User: What can be said about how this nanobody sits on its target, a TfoX N-terminal domain-containing protein from Acidobacteriota?

Target: MLELTPQQVRVVEKLVEHGFQVVAFPLYASRVGVCKGECAALLEPVPGGGMRVLGEAFFLVAGNPSVRVKRGGRQVFVWKKEEVPVTPERERALAEFALELSAHLLAHA

Starting nanobody: DVQLVESGGGLVQAGGSLRVSCAASGRTFSINVIGWFRQAPGKEREFVAAIFWNVDVTYYADSVKGRFTISRDSAKNTVYLQMNSLKPEDTAVYYCAAIVSPRNFGLRRPESYAYWGQGTQVTVSS

Modelled complex:
Amino acid sequence: MLELTPQQVRVVEKLVEHGFQVVAFPLYASRVGVCKGECAALLEPVPGGGMRVLGEAFFLVAGNPSVRVKRGGRQVFVWKKEEVPVTPERERALAEFALELSAHLLAHA
Amino acid sequence: DVQLVESGGGLVQAGGSLRVSCAASGRTFSINVIGWFRQAPGKEREFVAAIFWNVDVTYYADSVKGRFTISRDSAKNTVYLQMNSLKPEDTAVYYCAAIVSPRNFGLRRPESYAYWGQGTQVTVSS
Repeated sequence: MLELTPQQVRVVEKLVEHGFQVVAFPLYASRVGVCKGECAALLEPVPGGGMRVLGEAFFLVAGNPSVRVKRGGRQVFVWKKEEVPVTPERERALAEFALELSAHLLAHA
Repeated sequence: DVQLVESGGGLVQAGGSLRVSCAASGRTFSINVIGWFRQAPGKEREFVAAIFWNVDVTYYADSVKGRFTISRDSAKNTVYLQMNSLKPEDTAVYYCAAIVSPRNFGLRRPESYAYWGQGTQVTVSS
């Protein structure tokens, strides 16, 4: 059971005000998920502070967390039997998502 | 649409305990957060506690932290507020409410909650 502090709640609220959506990923109990478009991340509390990204941002496949997998000479984002190619456009979307998210987390830390 | 029904309110002596329930029905898959608010006569509605519908994440108002516990039973689509060490200042109508939109996400802001129950009265006597 994760109990948020007032500072951590304000961070999440500000993210939503800037177009992020709060999402639940049931396999990640006690974690706040945020998404924008097809990109998402898990957040964790910072002791005595706000929130930070747990691990790295990830691409959503059919609305679910995906992993990068190499298929022959190409990479794909995979969730179960669903996959989509890793493209320059999707890489840029992930990078932009991660940068924007980090900027908000630092500004409210 | 989401329907919320509170129950379990009543009269209890100071220092006592009471559990109130919020049963959700309808399009419950759309719920992101269930929050509890309370309103005493002549006062503004105030935030008490919130829980995310699908993850074990909670938030409490400072005035109730350590005394109140919010929990859920996913099988029953029900959220509980266990109120311990009750004080006369806790006397109010307790409302549950639901956030269904990912946007306008303010856990403490009544405006972020699209659906509201009818309320249940909690009275704490000294």

Advisor: Every structure and effect here is a computational prediction about the interface, not a measurement. Numbering runs sequentially along each chain, rather than by an antibody scheme.

The nanobody's CDR2 lies along the target's N-terminal strand, with D56 and T58 hydrogen bonding backbone to backbone with target L2, and T58 also with L4. Binder F52, V55, V57 and Y59 meet mostly nonpolar residues nearby. From the framework, Y60 rests against target E3 and K65 forms a salt bridge with it. In CDR3, F105 and L107 reach a target helix carrying V9, V12, E13 and V16. This design is our initial reference, and each swap is made in the nanobody.

User: What does D56Y do?

Advisor: Predicted binding is weaker. This CDR2 position keeps its contact with target M1 and its backbone bond to L2, and the tyrosine also reaches A29. However, binder P102 loses target Q21, and F105 loses V12 and V22, so the ring may gain its contact at the expense of CDR3's fit.

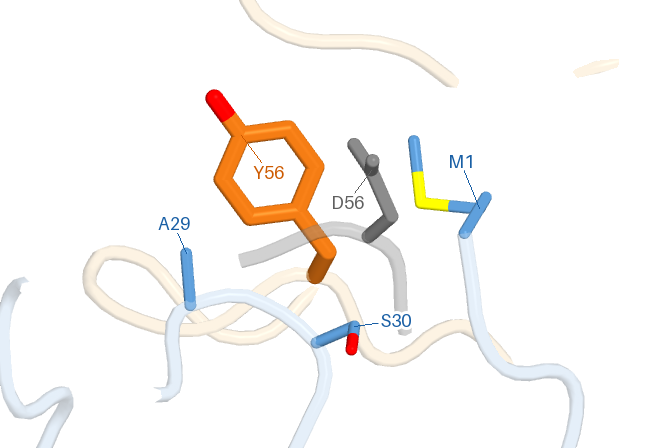
D56Y near target M1, A29 and S30, with the old side chain gray, the new one orange and target residues blue. Here and below, any dashes link polar atoms that lie close in one sampled model; the description keeps to bonds found in a majority of the models.

User: And V55A, next door?

Advisor: That swap is computed to be favorable. Valine touches target A24, whereas alanine sits against V23 in a shifted pose. Binder F52 gains target V12, T58 adds a hydrogen bond to the L2 backbone, and P102 moves from Q21 to V16, although F105 gives up V12 and V22. A smaller nonpolar side chain plausibly lets CDR2 settle differently. The V55A mutant becomes the reference.

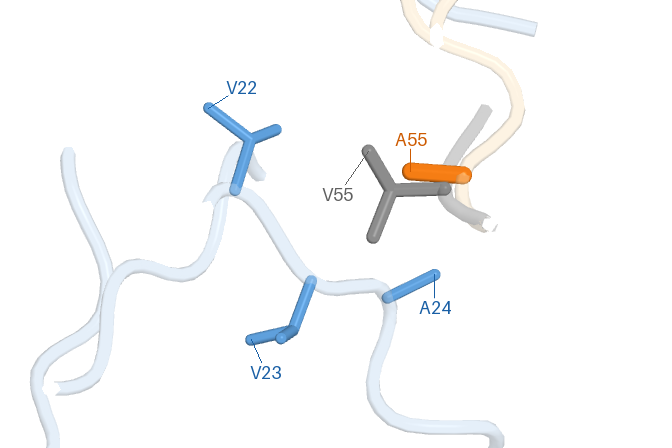
V55A beside target V22, V23 and A24, with the old binder laid onto the new pose.

User: How does V57E compare with that reference?

Advisor: Predicted binding is much weaker. The CDR2 valine nestles against target L4 and V22, while the glutamate mutant has no reliable placement. Burying a charge among those hydrocarbon side chains would probably cost water contacts that nothing replaces.

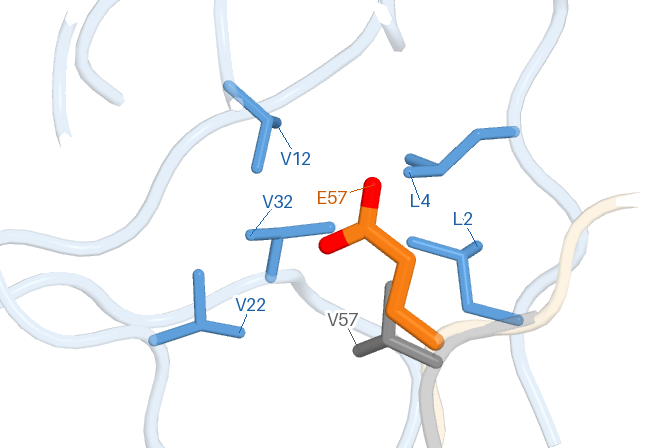
V57E overlaid on the reference pose, with target L2, L4, V12, V22 and V32.

User: What about F105Y in CDR3?

Advisor: It is computed to be strongly unfavorable. Phenylalanine lies across target E13, V16 and E17, and its backbone hydrogen bonds to E17. Tyrosine retains E13 and V16 but loses E17. Binder L107 gains packing on E13, yet A55 leaves target V23, Y59 leaves L4, and T58 loses its added bond to L2. Accommodating the hydroxyl may disturb the wider interface.

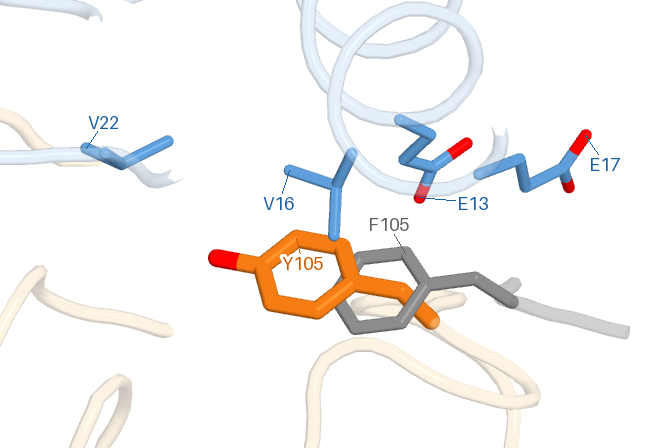
F105Y with target E13, V16, E17 and V22.

User: And F105N?

Advisor: Predicted binding is far weaker, and the model cannot place this mutant with confidence. A short, polar asparagine probably cannot cover target V16 and the neighboring glutamate stems as the phenyl ring does.

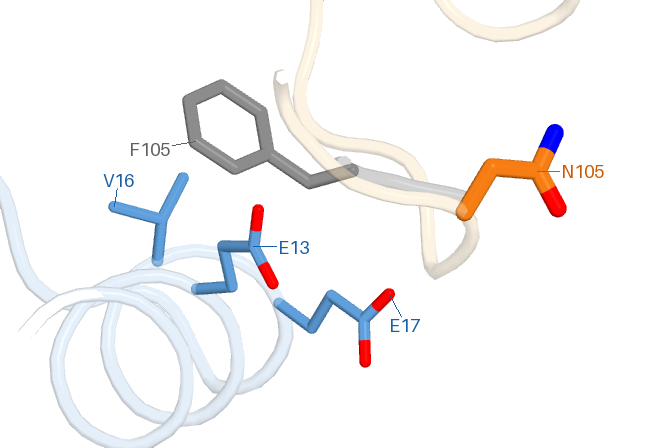
F105N superimposed on the reference pose beside target E13, V16 and E17.

User: What happens with L107K?

Advisor: The computed effect is highly unfavorable. This CDR3 leucine touches target V9 and bonds to E13 through its backbone; with lysine, no dependable pose emerges. Although E13 offers an opposite charge, the side chain's role appears to be covering nonpolar V9.

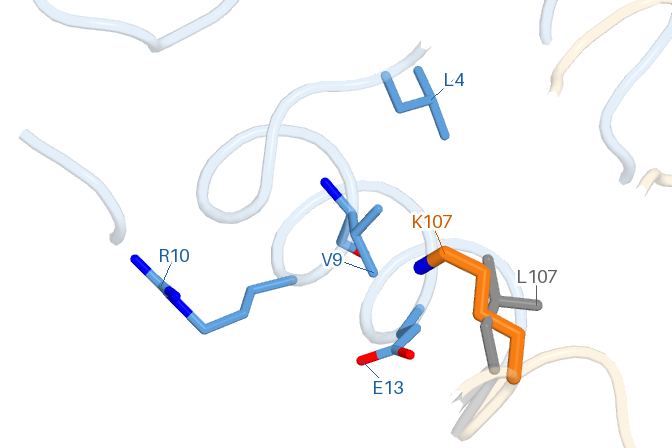
L107K laid onto the reference pose near target L4, V9, R10 and E13.

User: How does P102W fare?

Advisor: Much weaker binding is predicted. Proline in CDR3 rests on target V16, and the tryptophan mutant's position is uncertain. The large ring may not fit, or the loop may need proline's constraint.

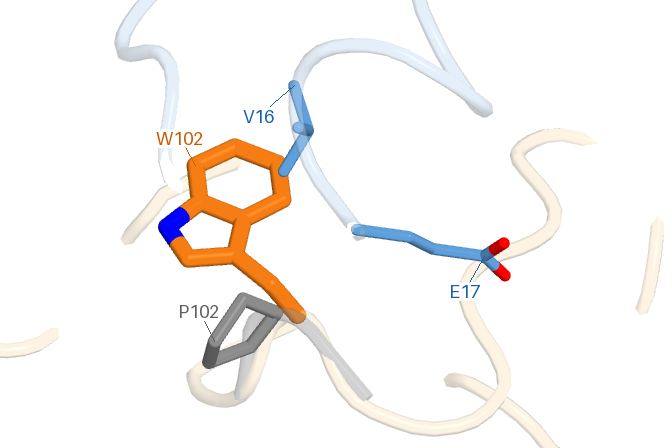
P102W overlaid on the reference pose with target V16 and E17.

User: What does R108Q change?

Advisor: Predicted binding is essentially unchanged. Glutamine removes a like-charge pairing between this CDR3 arginine and target R10, and only grazes E13. Binder A55 gains target A24 while Y59 loses T5. The repulsion seems to matter little, perhaps because water screens it. The reference keeps R108.

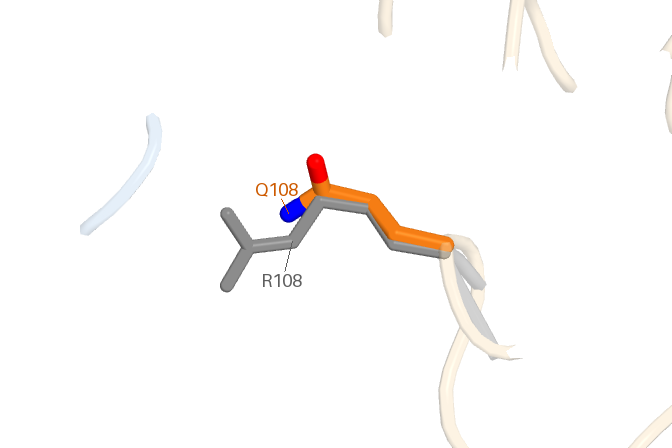
R108Q, with no target residue close enough to be drawn.

User: Back in CDR2, what about T58D?

Advisor: This is computed to be very unfavorable. Threonine contacts target M1, pairs its backbone with L2 and L4, and makes a further bond to the L2 backbone. The mutant yields no trustworthy pose. Aspartate suits strands less well and lacks the hydroxyl donor, so it may undermine that pairing.

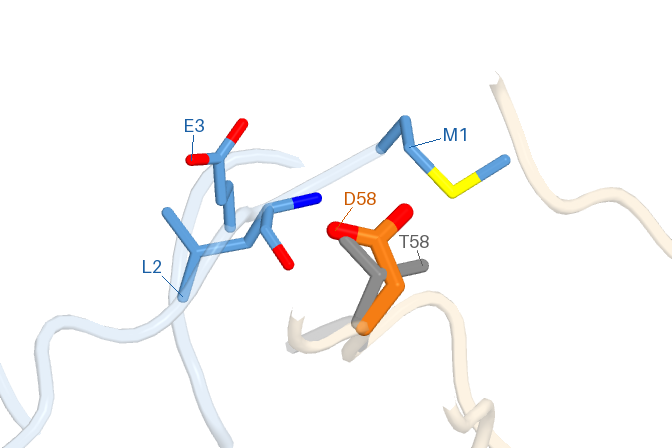
T58D placed on the reference pose alongside target M1, L2 and E3.

User: And N32D in CDR1?

Advisor: Predicted binding weakens. Asparagine only brushes target V16, and aspartate makes no consistent target contact. That small difference hardly explains the result, though a negative charge may be unwelcome near a helix bearing E13 and E17.

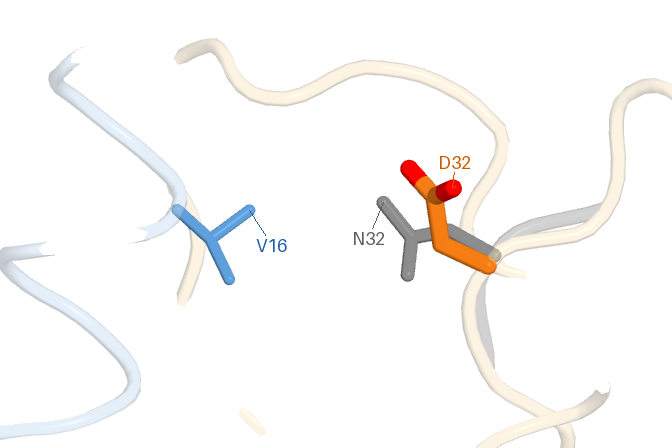
N32D near target V16.

User: What is the effect of N104P?

Advisor: Binding is predicted to be far weaker. Both residues only skim target E17 from CDR3, and elsewhere binder Y59 loses target T5. The contacts do not explain so large a drop; proline might force an unsuitable loop shape just before F105.

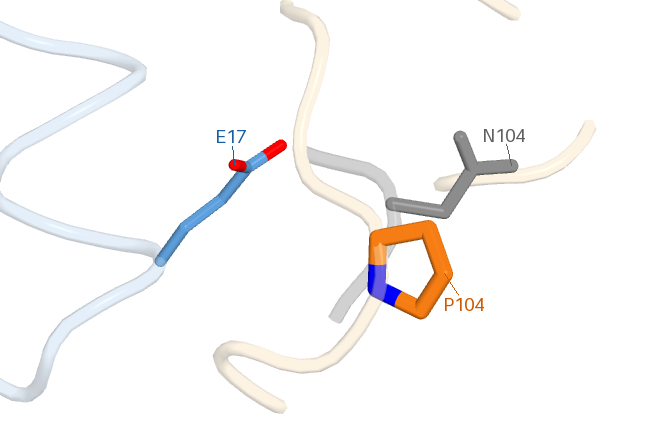
N104P near target E17.

User: How about Y59L?

Advisor: The prediction stays about level. The CDR2 tyrosine spans target L4, T5, P6 and V9, while leucine covers just P6 and V9. Binder L107 gains packing on E13, and T58 loses its added bond to L2. The aromatic ring appears dispensable, but the reference stays as it is.

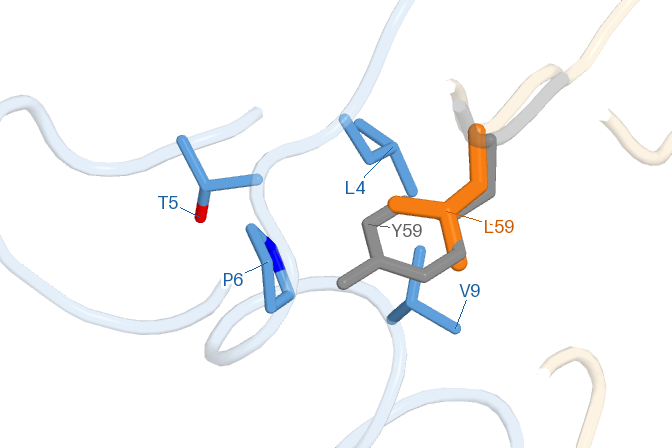
Y59L with target L4, T5, P6 and V9.

User: What does N54W do?

Advisor: It is computed to be sharply unfavorable. Asparagine makes only glancing contact with target A24, and the tryptophan mutant cannot be positioned reliably. Light contact need not mean spare room, and the bulk may distort this part of CDR2.

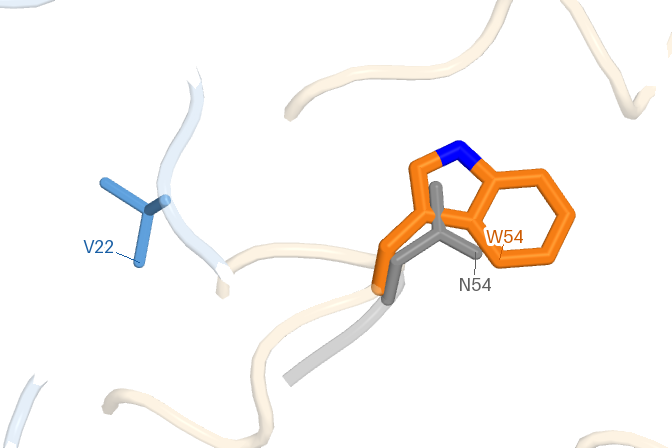
N54W superimposed on the reference pose near target V22.

User: And A55S?

Advisor: Predicted binding is much weaker. Serine keeps alanine's contact with target V23 and adds A24, but binder I51 loses target M1 and Y59 loses T5. These changes only partly account for the drop. Taken with valine, the result suggests this position prefers something both small and nonpolar.

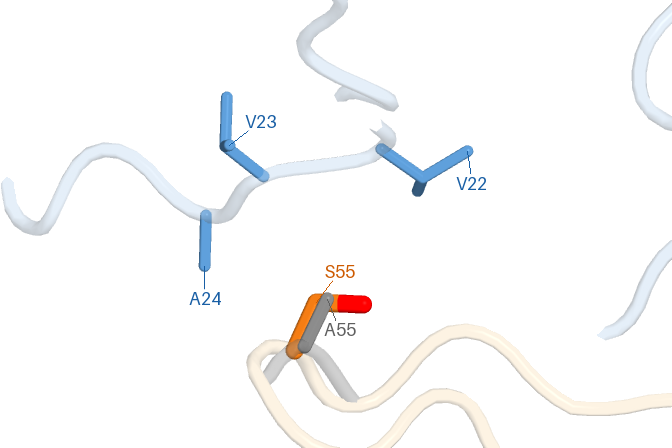
A55S beside target V22, V23 and A24.

User: What happens with Y59E?

Advisor: The swap is computed to be strongly unfavorable, leaving no credible pose to inspect. Tyrosine's patch on the target includes nonpolar L4, P6 and V9. Leucine is tolerated there, so the charge is a likelier problem than the missing ring.

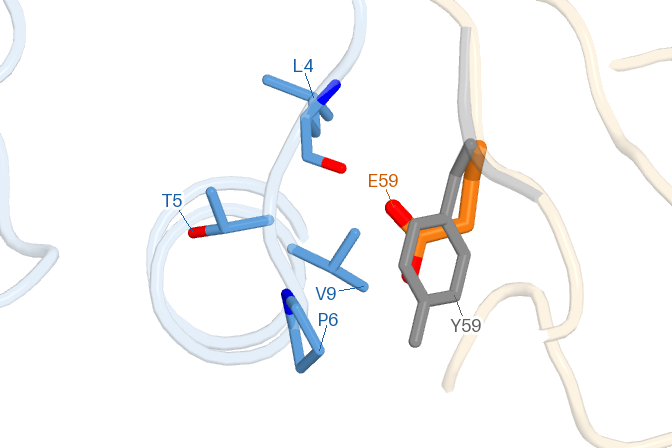
Y59E laid onto the reference pose with target L4, T5, P6 and V9.

User: How does L107R compare?

Advisor: Far weaker binding is predicted, with the pose unresolved. As with lysine, a long cation replaces the leucine covering target V9, and nearby E13 apparently cannot compensate.

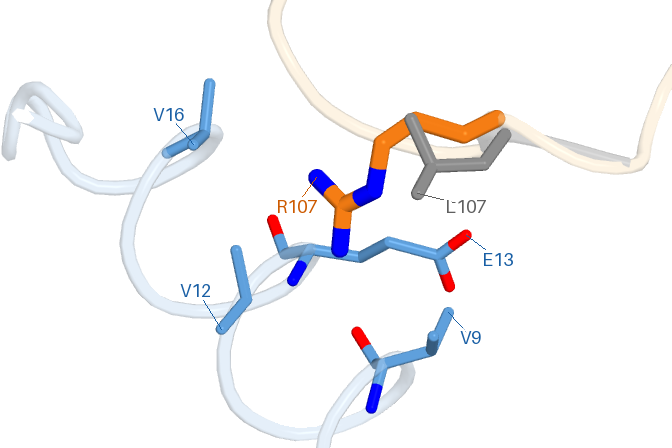
L107R overlaid on the reference pose near target V9, V12, E13 and V16.

User: And F105Q?

Advisor: Its computed effect is heavily unfavorable, and its placement is uncertain. Glutamine is longer than asparagine but still lacks a flat, nonpolar face for target E13, V16 and E17. Every replacement here adds polarity, which this site seems to resist.

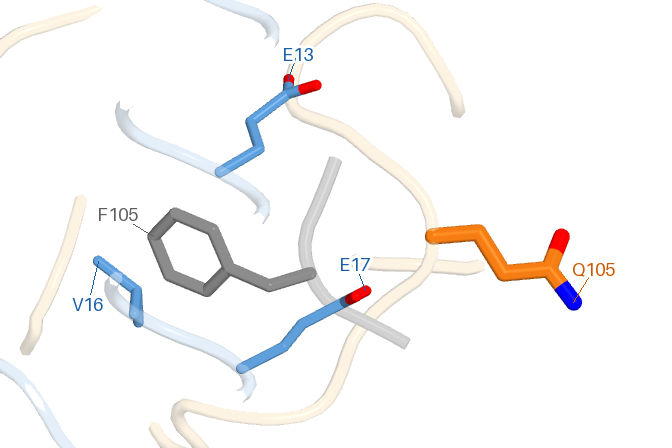
F105Q placed on the reference pose beside target E13, V16 and E17.

User: What about Y59T?

Advisor: Predicted binding is stronger. Threonine gives up tyrosine's packing on target L4, T5 and P6, keeps V9, and hydrogen bonds to the L4 backbone. Binder N54 gains a backbone-to-backbone bond with target A24, and L107 gains packing on E13, while A55 leaves V23. Leucine also brings that L107 contact without a net benefit, so the new hydrogen bonds are the likelier explanation. Y59T joins V55A in the reference.

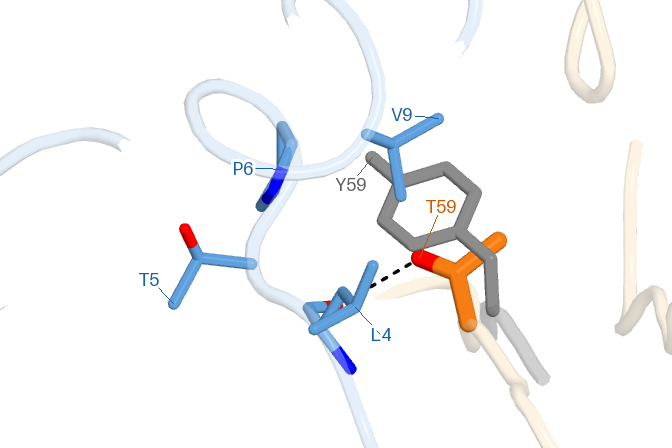
Y59T with target L4, T5, P6 and V9.

User: How does P102G do against this reference?

Advisor: It is computed to be unfavorable. Proline sits against target V16, whereas glycine only just reaches V16 and E17. Losing the ring removes nonpolar surface and probably loosens CDR3. Together with tryptophan, this suggests proline has a suitable size and stiffness.

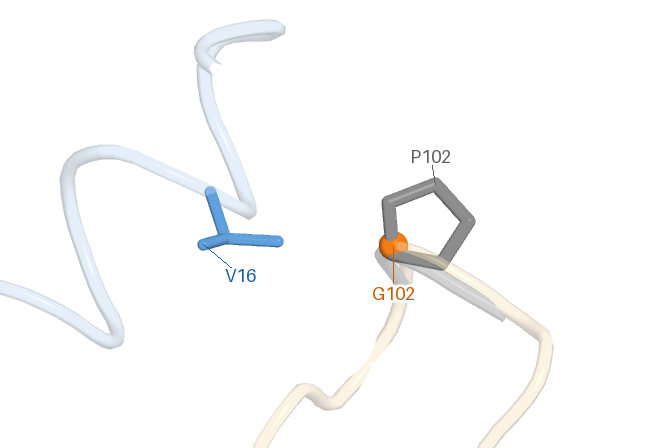
P102G near target V16.

User: Which design comes out best overall?

Advisor: V55A+Y59T, whose predicted binding is much stronger than the starting design's and whose interface is confidently modelled.

Final nanobody: DVQLVESGGGLVQAGGSLRVSCAASGRTFSINVIGWFRQAPGKEREFVAAIFWNADVTTYADSVKGRFTISRDSAKNTVYLQMNSLKPEDTAVYYCAAIVSPRNFGLRRPESYAYWGQGTQVTVSS

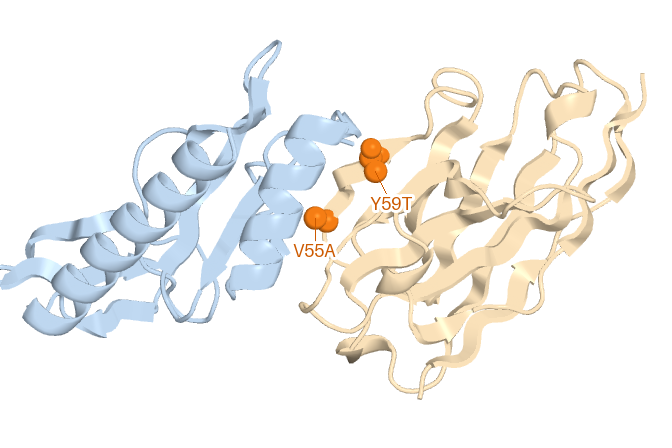
The whole final complex, with the target pale blue, the binder pale orange and the side chains changed by V55A+Y59T as orange spheres.

User: What does this target want from a binder?

Advisor: The predictions favor a CDR2 that pairs with the target's N-terminal strand and a CDR3 that covers the adjoining helix.

In CDR2, binder D56 and T58 supply backbone bonds, while nonpolar V57 meets target L4 and V32. Position 55 does best with a small, nonpolar alanine. Position 59 does best with threonine, which is uncharged and can both bond to the target's L4 backbone and touch V9. Binder I51, F52, Y60 and the K65 salt bridge to target E3 also belong to the interface, though no swap tests them.

In CDR3, the predictions favor compact, rigid P102 against target V16, the plain phenyl ring of F105 across E13, V16 and E17, and hydrophobic L107 on V9. The helix's glutamates take hydrogen bonds from the binder's backbone, and position 108 accepts either arginine or glutamine.

They disfavor negative charge at binder positions 32, 57, 58 and 59, positive charge at 107, and added polarity at 55 or 105. Large aromatics at 54, 56 or 102, glycine at 102 and proline at 104 are also best avoided.